Variants of a minibinder against Acetobacter RidA

The starting design was a 92-residue minibinder that sat with its first helix against a helical patch of the enamine deaminase RidA from Acetobacter. All structures and outcomes described here are predictions from a structural model, plausible but untested by experiment.

Target sequence: MTMVCEQERDGISLRRVRGFDRHADHFPPRMSEQLRLAFSAGRAALAARGASMTDVVRVIYRVKDTEGLPHCAPFLYGAFGERQPISTLLVVPEFERPDVEIEIDLIARLPERTAPL

Starting binder sequence: MLYKVMKIVEDLMAFFLELLKDNKKYRKTYKKIKKYHKEIQKLLKRYEKGENPRGEQQKVKKRFIKLLRKTFGPKVKEDDDTANLEFTFHFN

Co-folded model of the target and the binder:
């Protein structure tokens, strides 16, 4: 369940980002709701590290099946607009948890700093 | 098996229609997918009436996949015989 965050000088990788609803203490049954929450979690993790969704250059989407996928499209547009990052969609056989419908990776690139650390 | 493959193809077409509907860069691709979506929906109805339109479904699926490869790049894969469809694409 734990997101993996790796930060380097010019980039941030967020891996295994999932849409767990901490207030309801479950994964919502709909894939699109899990994606909304996953984007929310990813946005917060980037913001904590001085980045935003506009810094994202690649997204990987792992989905359990295709049935819920059309309902996810508005959230992709909501997250990135017309300028979508490089995106990979993978239909996976199953997740280790049956209630996970979608999992994403977000790869962000940061501007080069002007001052030495 | 045929039904599952047609439904997966329909779901992917619906996904790209929603994703591209207001994107002027992909307007031509959107129109072609809309045409293919109507074709697959007609094949689903014929299947429900007892027909087995495997050849026609394969043609529509191949046109759709070719369009995706042309539009988004070469990493679009398909599997002819199973519900375990592996599909990879890259926005450029």
């Amino acid at each position: 369940m734990t997101m993996v965050c790796e930060q380097e000088r010019d980039g941030i990788s967020l891996r295994r980002v999932r849409g767990f609803d901490r207030h309801a203490d479950h994964f919502p049954p709909r894939m699109s709701e899990q994606l909304r929450l996953a984007f929310s979690a990813g946005r917060a993790a980037l913001a904590a590290r001085g980045a935003s969704m506009t810094d994202v250059v690649r997204v990987i989407y792992r989905v359990k099946d295709t049935e819920g996928l059309p309902h996810c499209a508005p959230f992709l547009y909501g997250a990135f607009g017309e300028r979508q990052p490089i995106s990979t969609l993978l239909v996976v056989p199953e997740f280790e948890r049956p209630d996970v419908e979608i999992e994403i990776d977000l790869i962000a690139r940061l501007p080069e700093r002007t001052a030495p650390l | 098996m045929l039904y599952k493959v047609m439904k997966i193809v329909e779901d992917l077409m619906a996904f790209f229609l929603e994703l591209l509907k207001d994107n002027k860069k992909y307007r031509k691709t959107y129109k072609k997918i809309k045409k293919y979506h109507k074709e697959i929906q007609k094949l689903l109805k014929r299947y429900e009436k007892g027909e087995n339109p495997r050849g026609e479904q394969q043609k529509v699926k191949k046109r759709f996949i070719k369009l995706l490869r042309k539009t988004f790049g070469p990493k679009v894969k398909e599997d002819d015989d199973t519900a375990n469809l592996e599909f990879t694409f890259h926005f450029n």

Along that first helix, binder Asp11 hydrogen-bonded to target Thr66, and binder Ala14 rested on target Pro70. The binder's Phe15 lay across target Leu69, Pro70, Ala73 and Leu76, while its Leu19, one turn along, shared the last two of these. In the binder's C-terminal loop, His90 and Phe91 leaned on target Ile86 and Gln84, respectively. Each mutant was made from the running best and compared with it.

E18L, in the first helix, left predicted affinity essentially unchanged. The glutamate had only grazed target Pro70 and Ala73, whereas leucine settled against Pro70. A hydrophobic side chain is a reasonable partner for a proline ring, but the contact apparently added little, and the starting design remained the running best.

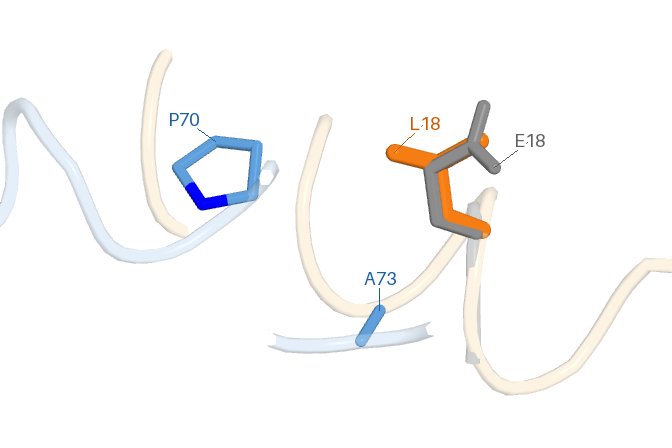
E18L beside target Pro70 and Ala73, with the old side chain in gray, the new one in orange and target residues in blue. Each close-up shows one of several predicted models, with close polar atoms joined by dashes; a bond that most other predictions lack is treated as absent in the text.

F87L, in the binder's second strand, was predicted to stabilize the complex. Phe87 had made only glancing contact with target Leu89, itself in a strand, while Leu87 formed a main-chain hydrogen bond with it. Since that bond involves neither side chain, the smaller, more flexible leucine probably helped by letting the two backbones come together. This mutant became the running best.

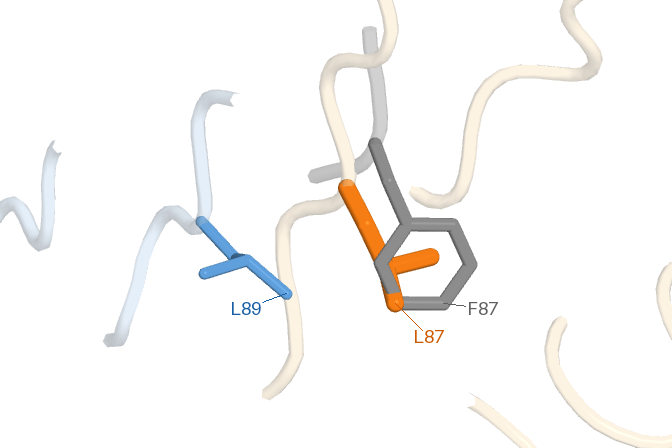
F87L with target Leu89, the old binder laid onto the new pose.

With I8R in the first helix, predicted affinity held steady. Arginine lay against target Thr66, which isoleucine had merely brushed. Farther off, binder His90 gained contact with target Pro85, and binder Phe91 made a backbone hydrogen bond to target Gln84. These additions brought no clear benefit, and the mutation was not kept.

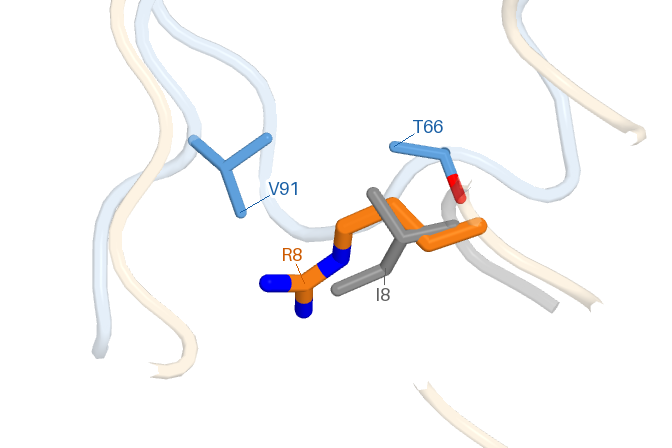
I8R with target Thr66 and Val91.

K7Q was expected neither to enhance nor to reduce affinity. This first-helix lysine had scarcely reached target Thr66, and glutamine found no lasting partner. The positive charge therefore seemed to matter little at this edge of the interface. Lys7 stayed.

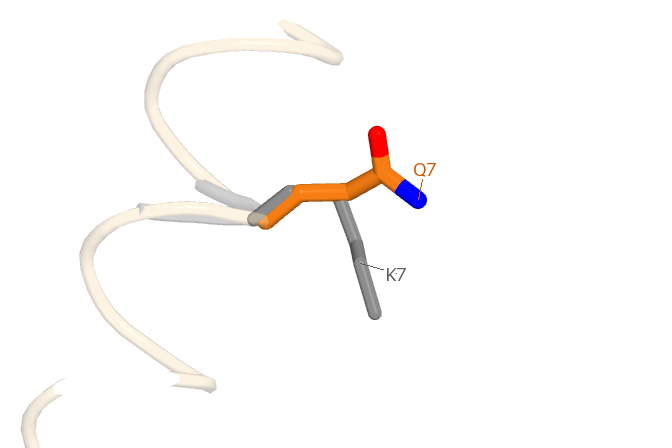
K7Q, with no target residue near enough to be drawn.

Predicted affinity fell with F15L, and the mutation was discarded. The aromatic ring had spanned target Leu69, Pro70, Ala73 and Leu76, but leucine held only the first two. A new hydrogen bond from the backbone of binder Leu19 to target Tyr77 did not make up the difference. This nonpolar patch seemed to need the reach and breadth of a ring as well as hydrophobicity.

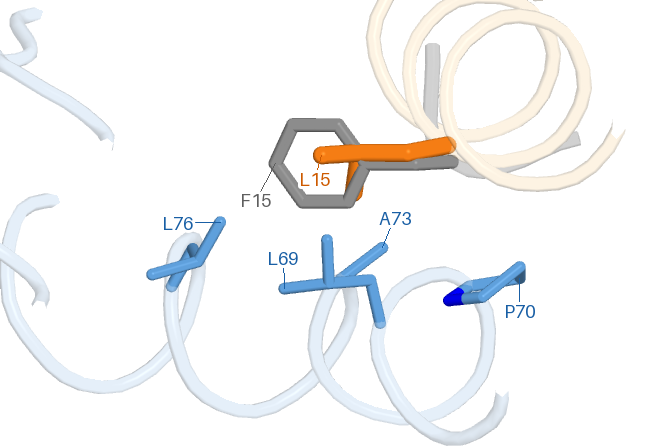
F15L with target Leu69, Pro70, Ala73 and Leu76.

F89R, in the second strand, was predicted to destabilize the complex severely. Binder Phe89 had both rested on target Ser87 and hydrogen-bonded to it backbone to backbone, while arginine kept no steady contact. The pose shifted, and binder Leu85, Leu87 and Thr88 lost their hydrogen bonds to target Val91, Leu89 and Thr88, respectively. A long, charged side chain here appeared incompatible with the strand pairing, and it was rejected.

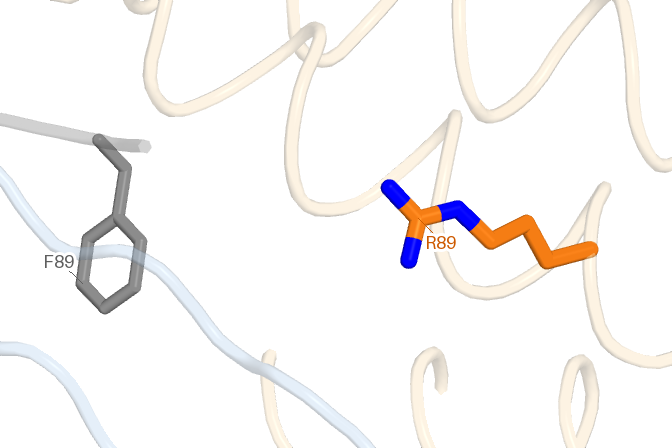
F89R, the old binder laid onto the new pose, with no target residue close enough to show.

Predicted affinity also dropped sharply with F89T, so Phe89 was retained. Threonine preserved the main-chain bond to target Ser87 and added a side-chain hydrogen bond to that residue's backbone, but the ring's packing was gone. Threonine generally suits strands, so the likelier problem was the loss of a large nonpolar surface, which an extra hydrogen bond could not replace.

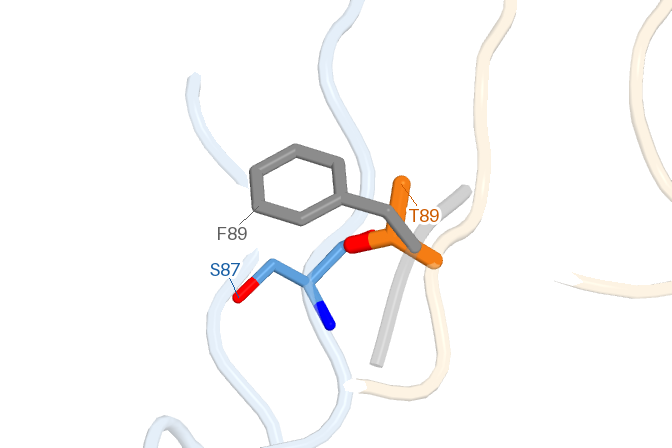
F89T with target Ser87.

L12E, in the first helix, was expected to reduce affinity and was set aside. Leucine had lightly touched target Leu69 and Leu89, whereas glutamate made no persistent contact, although binder His90 picked up target Pro85. Such light contacts hardly explain the result alone. A carboxylate may have been costly so near two target leucines, or it may have disturbed the binder's own packing.

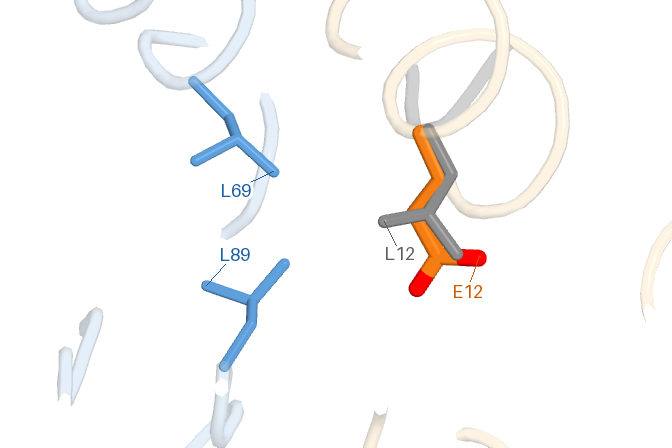
L12E with target Leu69 and Leu89.

E86N made no appreciable difference to predicted affinity and was not carried forward. From the binder's second strand, asparagine lay against target Leu90 as glutamate had. That contact evidently required neither the negative charge nor the longer side chain.

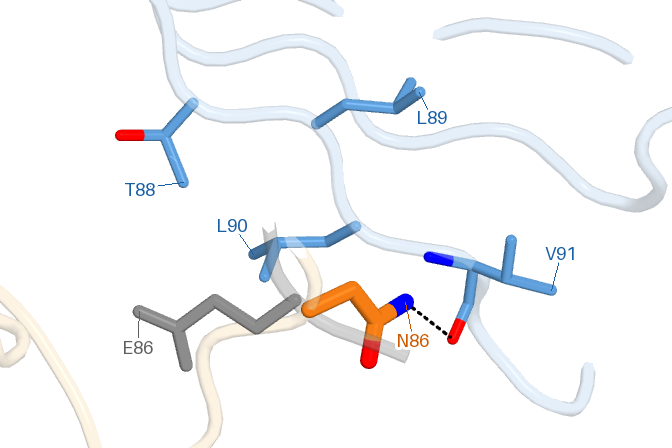
E86N with target Thr88, Leu89, Leu90 and Val91.

K7T left the predicted stability of the complex where it was. Like glutamine, threonine gave up the lysine's faint contact with target Thr66. Even a short, beta-branched residue was tolerated, again suggesting a peripheral position, and the running best kept its lysine.

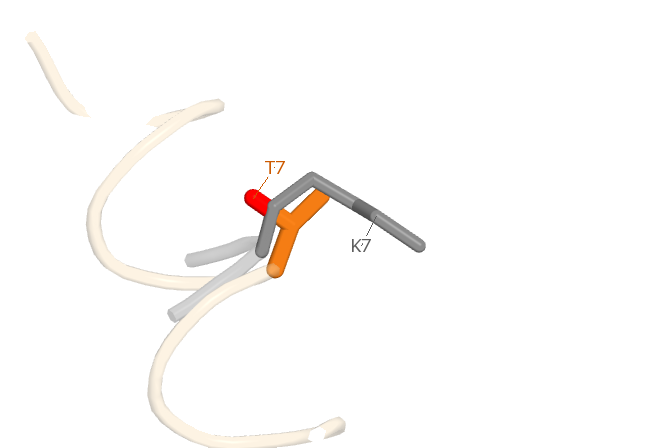
K7T, with no target residue within drawing range.

After E86S, predicted affinity was much the same. Serine only skimmed target Thr88, Leu89 and Leu90, where glutamate had made fuller contact with Leu90. Since loosening it carried no evident cost, that packing probably contributed little. Binder Glu86 remained.

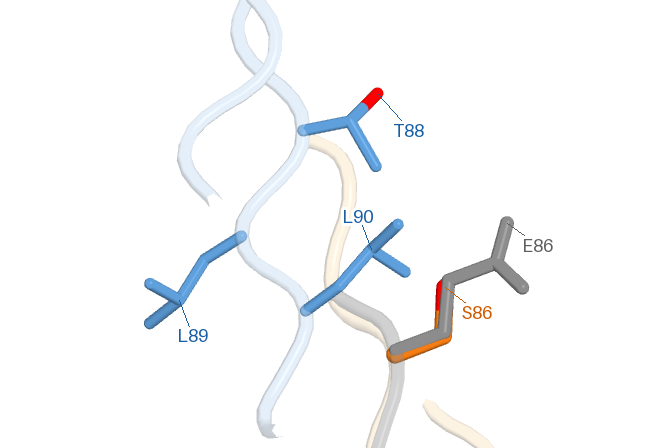
E86S with target Thr88, Leu89 and Leu90.

L85V, in the second strand, was predicted neither to stabilize nor to destabilize the complex. Both residues made a main-chain hydrogen bond with target Val91 and nestled against it. Valine is shorter, but it is hydrophobic and comfortable in a strand, so it seemed to do the same job. The mutation was not adopted.

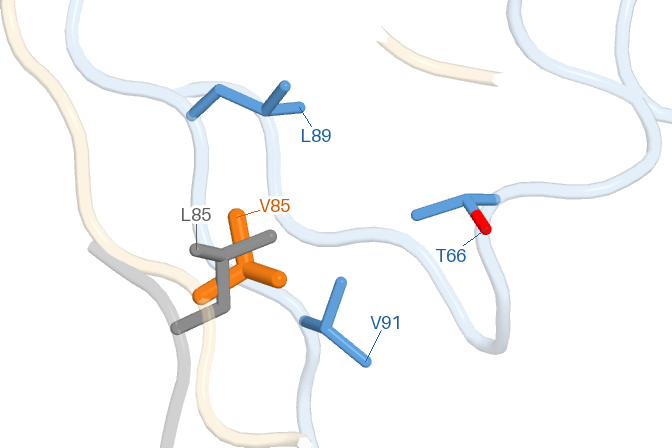
L85V with target Thr66, Leu89 and Val91.

F89Y kept predicted affinity level. Tyrosine preserved both the packing and the backbone bond at target Ser87, which supported the idea that arginine and threonine had suffered for lack of an aromatic ring. Elsewhere, binder Asn23 and Phe91 gained hydrogen bonds to the backbones of target Glu82 and Gln84, and binder His90 met target Pro85. With no clear advantage from these, Phe89 stayed.

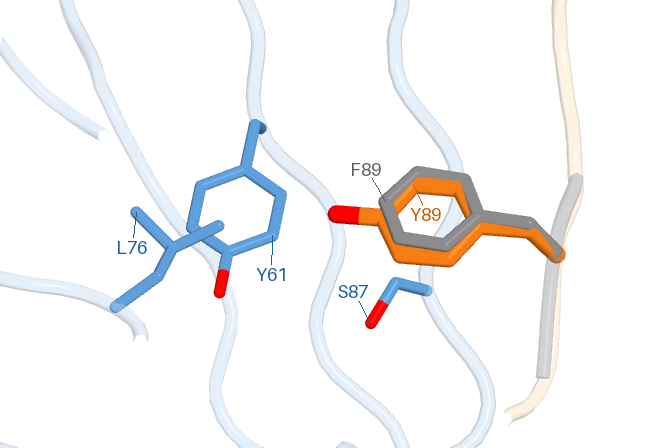
F89Y with target Tyr61, Leu76 and Ser87.

No real change in affinity was expected from I8V. Valine brushed target Thr66 as lightly as isoleucine had, so the one carbon removed from this helix position was apparently doing little at the interface. The running best retained Ile8.

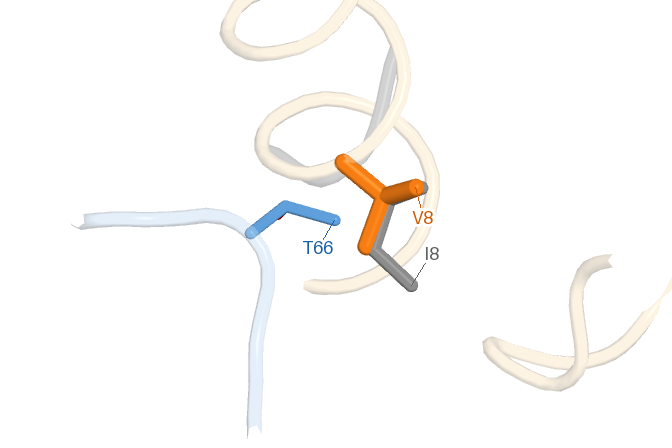
I8V with target Thr66.

Predicted affinity rose with F91I, in the binder's C-terminal loop. Isoleucine still leaned on target Gln84 and now made a main-chain hydrogen bond with it. A beta-branched residue favors an extended backbone and may have prolonged the strand pairing into this loop. The same bond had appeared with I8R and F89Y without clear benefit, however, so it was probably not the whole explanation. F91I joined F87L in the running best.

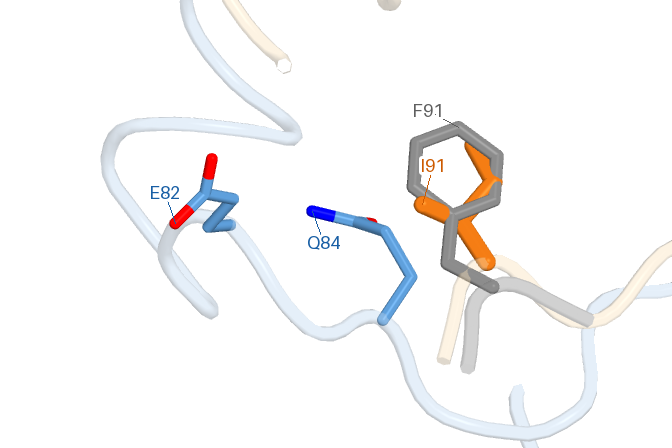
F91I with target Glu82 and Gln84.

I8D had little effect on predicted affinity and was left out. Aspartate turned the isoleucine's slight touch on target Thr66 into close contact and a hydrogen bond. Meanwhile binder Asp11, a turn away, lost a hydrogen bond to the backbone of target Glu67, so gain and loss may have cancelled.

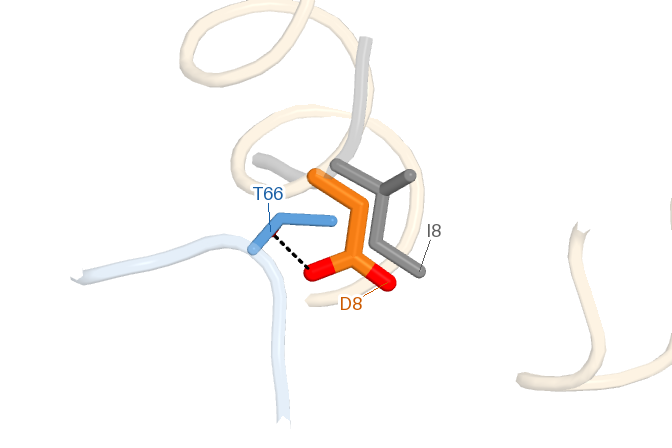
I8D with target Thr66.

P74A, in a binder loop, was expected to enhance affinity and was added to the running best. Neither proline nor alanine made a steady contact with the target, so the contacts do not explain the gain. Releasing the backbone from the proline ring might have let the binder settle differently, but that is conjecture.

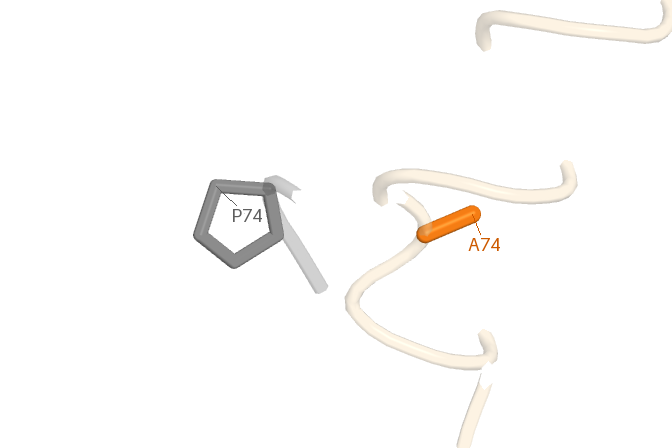
P74A, the old binder laid onto the new pose, with no target residue near enough to appear.

The best design overall was F87L/F91I/P74A, with a predicted affinity far above that of the start.

Final binder sequence: MLYKVMKIVEDLMAFFLELLKDNKKYRKTYKKIKKYHKEIQKLLKRYEKGENPRGEQQKVKKRFIKLLRKTFGAKVKEDDDTANLELTFHIN

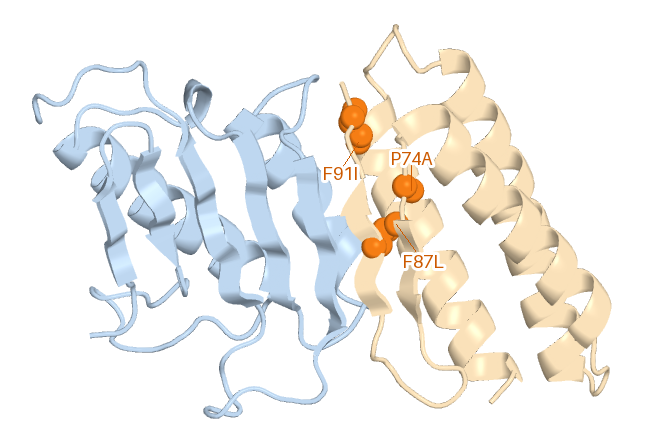
The whole final complex, with the target in pale blue, the binder in pale orange and side chains that differ from the start as orange spheres.

The predictions favor a binder that engages RidA with both a helix and a strand. On the helix, they favor a broad aromatic side chain at position 15 over target Leu69, Ala73 and Leu76, and nonpolar leucine at position 12. Around these, the best design placed its Asp11 at target Thr66 and Glu67, its Ala14 on target Pro70, its Leu19 on target Leu76 and Gln84, and its loop residue Asn23 at target Glu82, though none of those four was varied.

Along the strand, the predictions favor backbone pairing of binder positions 85, 87, 89 and 91 with target Val91, Leu89, Ser87 and Gln84. The preferred binder side chains are leucine or valine at 85, leucine at 87, phenylalanine or tyrosine at 89 and isoleucine at 91, with alanine over proline at loop position 74. Binder positions 7, 8, 18 and 86 tolerated every replacement tried and gained nothing clear from any. The predictions argue against phenylalanine at 87 or 91, a negative charge at 12, trimming position 15 to leucine and, above all, giving up the aromatic ring at 89.